Student: The target is a DinB-like domain-containing protein from Actinomycetota.

Target sequence: MDPSFVADYRAATEDFLAAAALAEPADLDRRRAGGWSARQVIHHVADSETQSYARLRRLLAEPGTLIQGYDEGAWAACATLGYEELPVEHALDVIRAVRTASADLLERLAPEDLALEGRHSESGAYSVATWLETYTRHPREHARQLAEALAAPDGR

Starting minibinder: SNGIDFDGLLANPDFQFDTREILRRIRGVLDRADAKLRAGEMTEAEVQELRDAAQTLTNLLHRIAARR

In silico complex, binder last:
């Protein structure tokens, strides 16, 4: 186990949750034209984390597994999924719970486990190392995106 | 004082305009939280959680700016 990558993965969770904590209720729906609001970003990250949860387990338990991509734009636009209306509290609970569970698995990895692979439907080889890089980076990218939405000009 | 040097952060030439706008928004959140604390509308613990979140986010913004 290399504590530095697990610590960095955990820190990325806290980076995202910090950005979300600074979202005052009145600003959750603020957005630039053509962009997402903080509310939409939070729901997207929650749904992305449910994908990450299953992907890690499949890579570890089912060598050669298919890692299916999904249309995140279609999910965000689906009215029933409520990205523009639902309170964010349960989405934030999902994010924290999923990433806590995933970090527990990451602490159990042997170094060679990082090379375990499946196949991504679009990009080919997809390893545990690929998973780790992706899901350490993405919440930080979305933390910045969330903060940008909160800082959108008054015209929105 | 909240321990975050907003004057220094806002003067940093490496930050782009959008990053400075984010920093100004963060400072506003903390100022409003301090006002709510004085008004009895927030607890000291709740305000401290916001200060910690602000420190975490400003650290992230620094790391992003350093990578360009």
């Amino acid at each position: 186990m290399d504590p530095s990558f697990v610590a960095d993965y955990r820190a990325a969770t806290e980076d995202f949750l910090a950005a979300a904590a600074l979202a005052e209720p009145a600003d959750l729906d603020r957005r630039r034209a053509g962009g997402w609001s903080a509310r939409q970003v939070i729901h997207h990250v929650a749904d992305s984390e449910t994908q990450s949860y299953a992907r890690l387990r499949r890579l570890l338990a089912e060598p050669g597994t298919l890692i299916q991509g999904y249309d995140e734009g279609a999910w965000a636009a689906c009215a029933t999924l409520g990205y523009e209306e639902l309170p964010v509290e349960h989405a934030l609970d999902v994010i924290r719970a999923v990433r806590t569970a995933s970090a527990d698995l990451l602490e159990r990895l042997a170094p060679e486990d990082l090379a375990l692979e499946g196949r991504h439907s679009e990009s080919g080889a997809y390893s545990v190392a690929t998973w780790l890089e992706t899901y350490t980076r993405h919440p930080r990218e979305h933390a910045r995106q969330l903060a940008e939405a909160l800082a959108a000009p008054d015209g929105r | 004082s909240n321990g975050i040097d907003f004057d220094g952060l806002l003067a940093n030439p490496d930050f782009q305009f959008d990053t400075r706008e984010i920093l100004r928004r963060i400072r506003g959140v903390l100022d409003r939280a301090d006002a709510k604390l004085r008004a009895g509308e927030m607890t000291e613990a709740e305000v401290q959680e916001l200060r910690d979140a602000a420190q975490t986010l400003t650290n992230l913004l620094h790391r992003i700016a350093a990578r360009r």

Tutor: All the structures and binding effects here are a model's presumably reasonable guesses, and none has been measured.

Student: Is I22M predicted to be an improvement over the starting design?

Tutor: No, it's a large step backward. I22, on the binder's second helix, rests against the target's A147 and E148. With methionine there, the model cannot place the binder reliably, so there are no new contacts to compare. Perhaps this spot needs isoleucine's compact, branched shape more than a long, flexible chain.

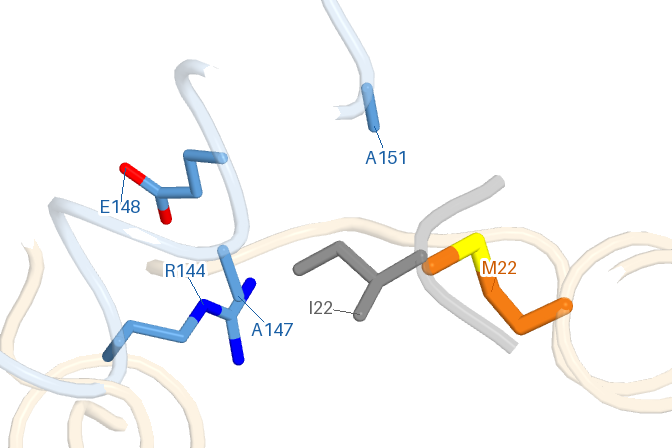
I22M, laid onto the earlier design's pose near target R144, A147, E148 and A151, with the old side chain gray, the new one orange and target residues blue. Only one of the repeated predictions is pictured each time, with dashes for its possible hydrogen bonds; the text goes by what most predictions agree on, which may be fewer bonds.

Student: Would you expect L50P/R63Q to help this binder engage the target?

Tutor: Yes, it should help. Both positions lie on the binder's third helix. L50 grazes the target's A21 and L22, and proline grazes only L22. R63 forms a salt bridge with target D15 but sits near the positive R140, while glutamine makes no lasting contact. Relieving that repulsion could help, but neither mutation can be credited alone. This mutant becomes the working design.

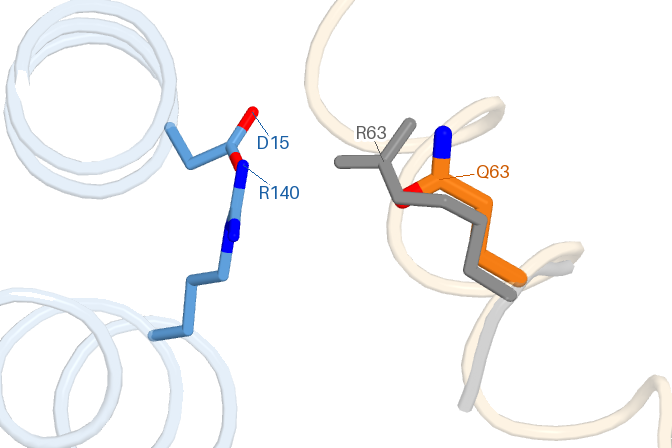
R63Q, with target D15 and R140.

Student: Up, down or flat: how does T19K affect predicted binding?

Tutor: Down, sharply. T19, on the binder's second helix, hydrogen-bonds to target R144. The lysine mutant has no dependable docked structure. A likely reason is that it brings a positive charge up to a positive arginine, replacing a favorable contact with repulsion.

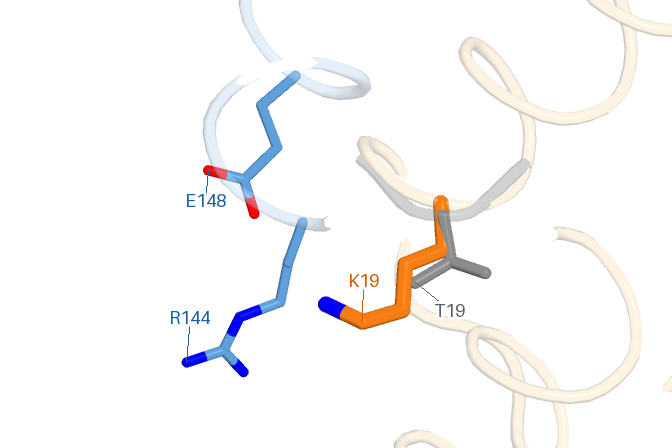
T19K, with target R144 and E148.

Student: Going by the predictions, would you keep R25Y or drop it?

Tutor: Keep it; predicted binding improves greatly. R25, on the binder's second helix, forms a salt bridge with target D27, leans on L150 and hydrogen-bonds to its backbone, but it also lies near the target's positive R30. Tyrosine hydrogen-bonds to target D27 and the backbone of E24, and lies against D27, L150 and A151. It probably suits this mixed surface by offering a ring for packing and a hydroxyl for bonding, with no charge to repel R30. It joins the working design.

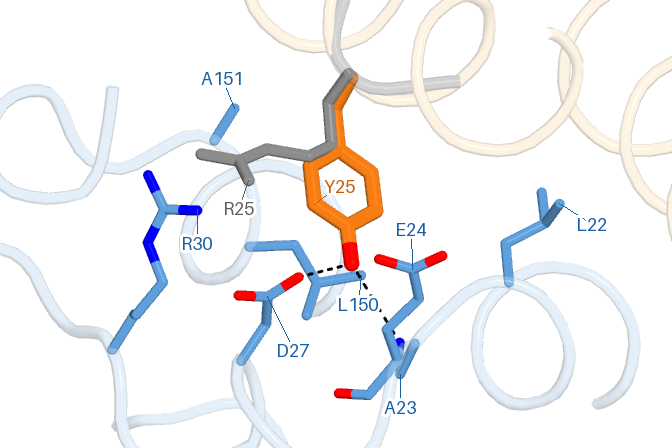
R25Y, with target residues including E24, D27, R30, L150 and A151.

Student: If I22Y/A54V were made, would it be expected to lose grip on the target?

Tutor: Yes, its modelled grip loosens a lot. Y22 touches target A147 and L150, giving up isoleucine's contact with E148. On the third helix, V54 presses on target L22, which alanine only skims. Binder E21, I26 and L57 gain contacts with target A151, L22 and A18, respectively, but T19 loses its hydrogen bond to target R144. The bulky ring may shift the binder, though valine could share the blame.

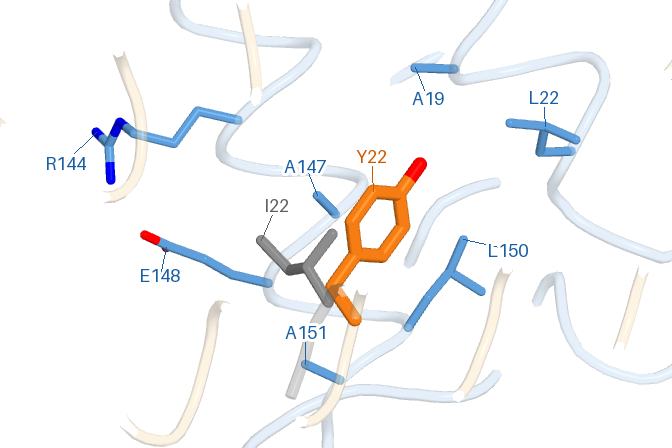
I22Y, with target residues including R144, A147, E148 and L150.

Student: Is I22L/L60W a predicted improvement over the working design?

Tutor: No, it's a big step backward. Leucine at 22 keeps target A147 but loses E148. On the third helix, L60 lies against target D15 and R140, and tryptophan extends that to A143 and R144. Binder I26 picks up target L22, while T19 and I64 both lose hold of target R144. Either the reshaped side chain at 22 or the large ring at 60 might disturb the fit.

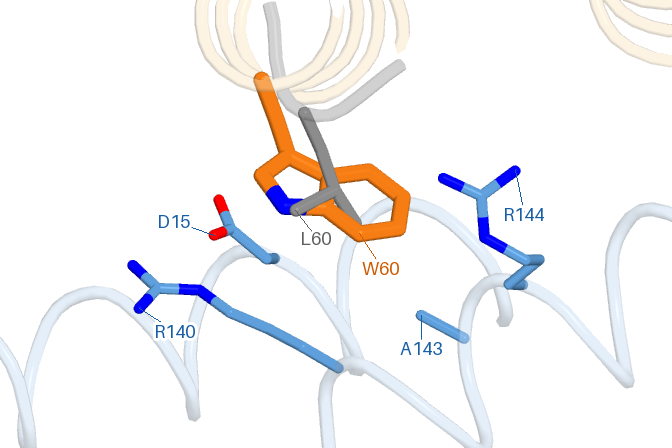
L60W, with target D15, R140, A143 and R144.

Student: Would you expect T19E to help the binder engage the target?

Tutor: Yes, it should help. Threonine's hydrogen bond to target R144 gives way to a salt bridge, and the glutamate also lies along that arginine. The gain comes despite binder R68 now sitting near R144, a like charge. Together with the predicted loss from lysine, this suggests that position 19 benefits from a charge opposite to R144's. T19E goes into the working design.

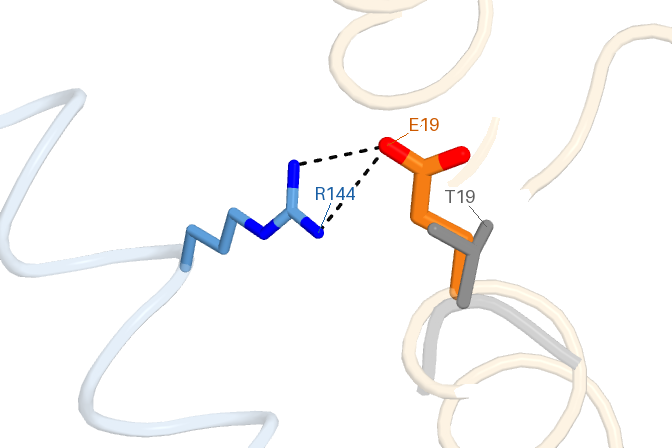
T19E, with target R144.

Student: Up, down or flat: what does L60F do to predicted binding?

Tutor: Flat. Phenylalanine rests against target D15 and R140, just as leucine does. Either hydrophobic side chain can apparently cover the carbon-rich parts of those charged residues, and the ring finds no new partner. The working design keeps L60.

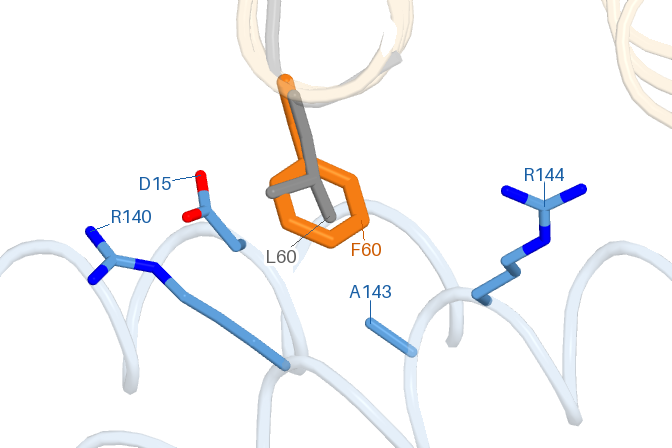
L60F, with target D15, R140, A143 and R144.

Student: Would you keep E21A or drop it?

Tutor: Either way; predicted binding doesn't shift. E21, on the binder's second helix, only brushes target A151, and alanine does the same. The glutamate seems to contribute little from the edge of the interface. The working design stays as it is.

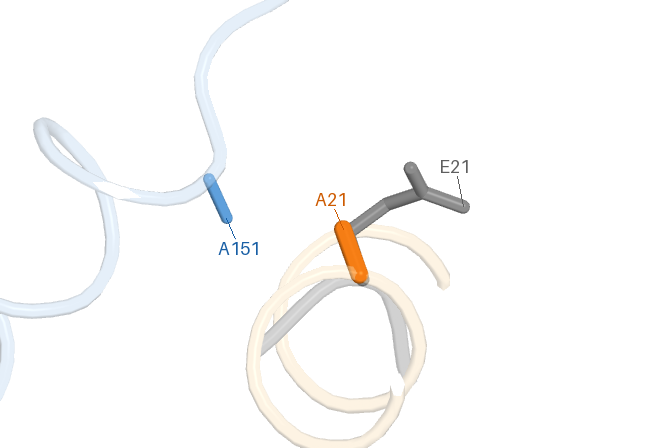
E21A, with target A151.

Student: If Q16P/R32N were made, would it be expected to lose grip?

Tutor: Yes, its predicted grip loosens considerably. Q16, in a binder loop, has a glancing contact with target R144 that proline lacks. The binder's R32, on the second helix, forms a salt bridge with target E24, which the shorter, neutral asparagine cannot replace. Binder D18 also loses its salt bridge to the target's own R32, and E19 stops lying along target R144. The lost charge pairs could explain the drop, as could proline constraining the loop; this mutant doesn't separate them.

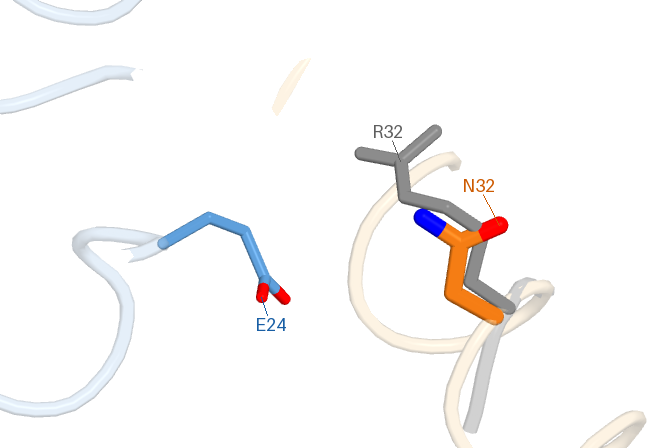
R32N, with target E24.

Student: Is D18E/L60F predicted to improve on the working design?

Tutor: No, it's on par. D18, on the binder's second helix, pairs with target R32 but sits near the negative E148. The longer glutamate rests against E148 and gives up the salt bridge, while binder E21 picks up target R32. F60 again keeps leucine's contacts with target D15 and R140. One acid taking over from another may explain the even result. Neither mutation is carried forward.

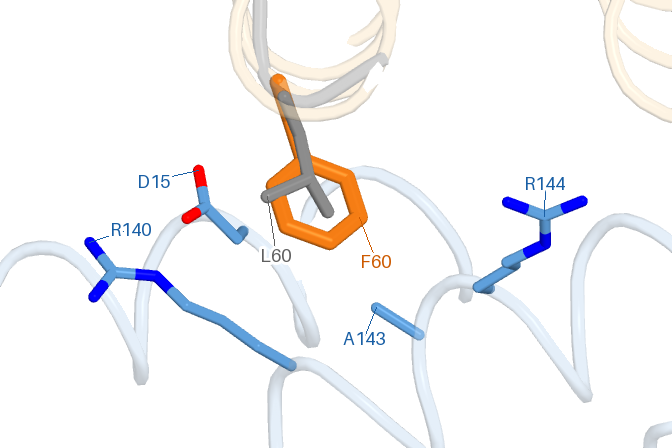
L60F in the double mutant, with target D15, R140, A143 and R144.

Student: Would you expect Q63R to help engagement?

Tutor: No, predicted engagement seems unaffected. Glutamine has no stable partner, and restoring arginine brings back both the salt bridge to target D15 and the closeness to R140. Attraction and repulsion may roughly cancel. That hints that L50P mattered in the earlier gain, although the design has changed since then and the proline's faint contact doesn't explain a benefit. Q63 stays.

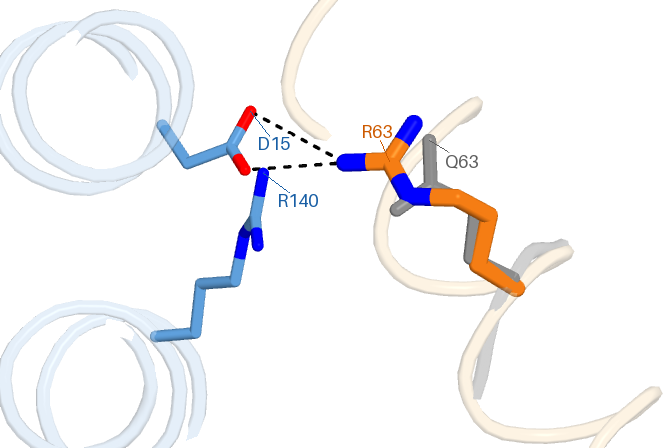
Q63R, with target D15 and R140.

Student: Up, down or flat: how does D18E/E21A affect predicted binding?

Tutor: Flat. Binder E18 again trades the salt bridge with target R32 for contact with E148, and A21 just skims target A151. Alanine cannot take over the bridge, yet the prediction holds. So that bridge looks dispensable, or is offset by the new packing, and the handover between acids appears unnecessary. The working design is unchanged.

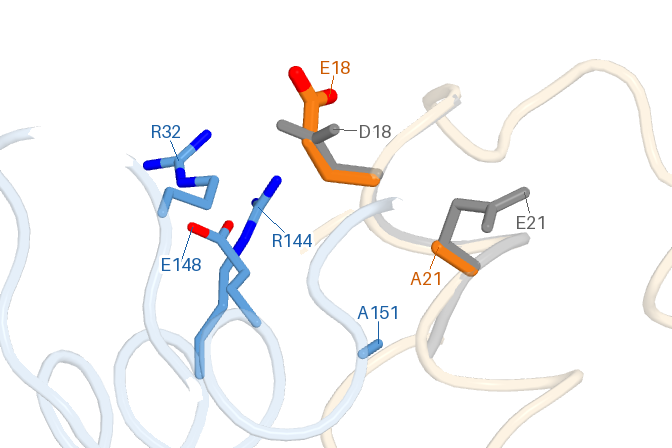
D18E/E21A, with target R32, R144, E148 and A151.

Student: Would you keep V29I/L60H or drop it?

Tutor: Drop it; predicted binding suffers badly. V29, on the binder's second helix, nestles against target L22 and E24, whereas isoleucine touches only E24. Histidine at 60 keeps leucine's partners, target D15 and R140, but is more polar. A poorer fit at 29 or weaker hydrophobic cover at 60 could be responsible, though the small change in contacts hardly explains so large a loss.

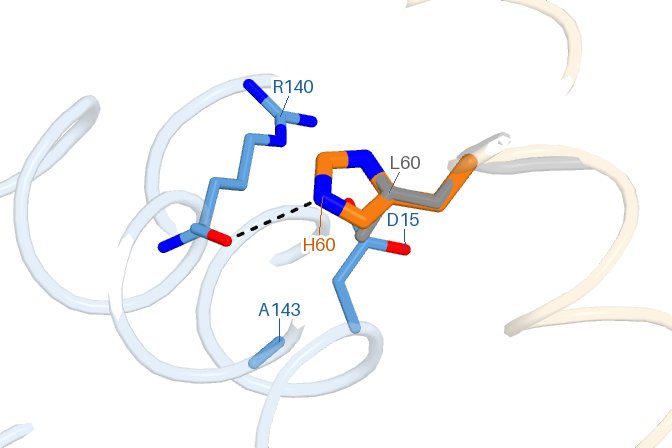
L60H, with target D15, R140 and A143.

Student: If E21D were made, would the binder be expected to lose grip?

Tutor: No, its modelled grip stays the same. Aspartate exchanges a light touch on target A151 for a salt bridge with target R32. Charge pairs at an interface's edge often add little because water competes for them, which may be the case here. E21 remains.

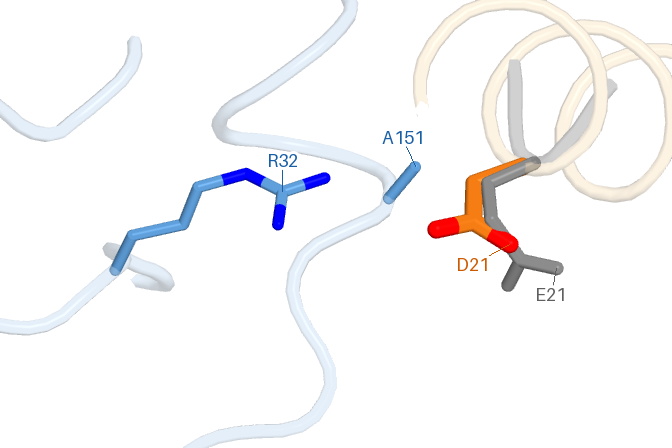
E21D, with target R32 and A151.

Student: Is N59D a predicted improvement over the working design?

Tutor: No, it's on par. Position 59 is on the binder's third helix, and neither asparagine nor aspartate holds a contact with the target. The added charge seems to have nothing to act on, so N59 stays.

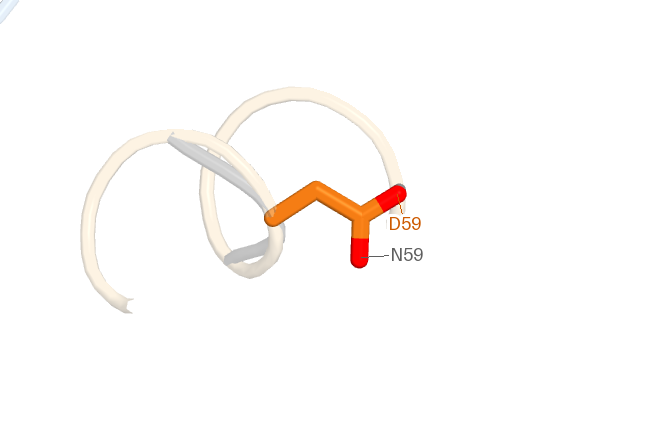
N59D, with no target residue near enough to be drawn.

Student: Which design comes out best overall?

Tutor: The one carrying T19E/R25Y/L50P/R63Q. It is predicted to bind far better than the start, with a confidently modelled interface.

Final sequence: SNGIDFDGLLANPDFQFDEREILRYIRGVLDRADAKLRAGEMTEAEVQEPRDAAQTLTNLLHQIAARR

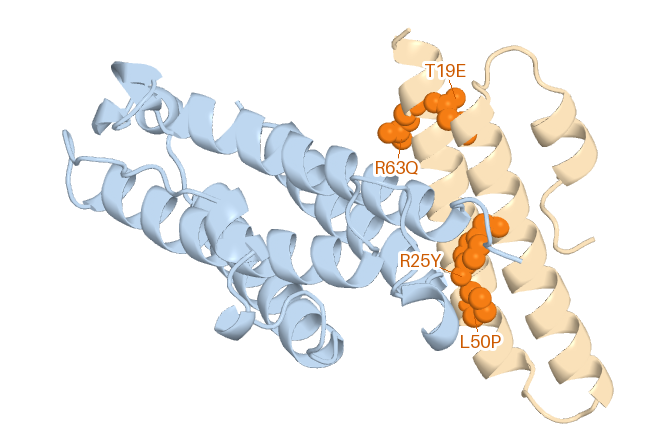
The whole final complex, with the target pale blue, the binder pale orange and the side chains that differ from the start as orange spheres.

Student: What does this target want from a binder?

Tutor: The predictions favor two helices combining close packing with well-placed polar groups. On the binder's second helix, they favor glutamate at 19 facing target R144, and tyrosine at 25 bridging target E24 and D27 to L150 and A151. They also favor isoleucine at 22 against target A147 and E148: every mutant replacing it fares far worse, though only methionine appears alone. Binder V29 and R32, which meet target L22 and E24, look worth keeping, on evidence from double mutants only.

On the third helix, binder A53, T56 and L57 cover the target's stretch from D15 to L22, and I64 rests on target R144, though none of these is varied. Position 60 accepts leucine or phenylalanine against target D15 and R140. Binder positions 18, 21, 59 and 63 tolerate the substitutions tried, and adding a salt bridge at 21 or 63 brings no predicted gain.

The predictions argue against lysine at 19 and against reshaping position 22. Less certainly, they disfavor tryptophan or histidine at 60, valine at 54 and proline at 16, each seen only alongside another mutation.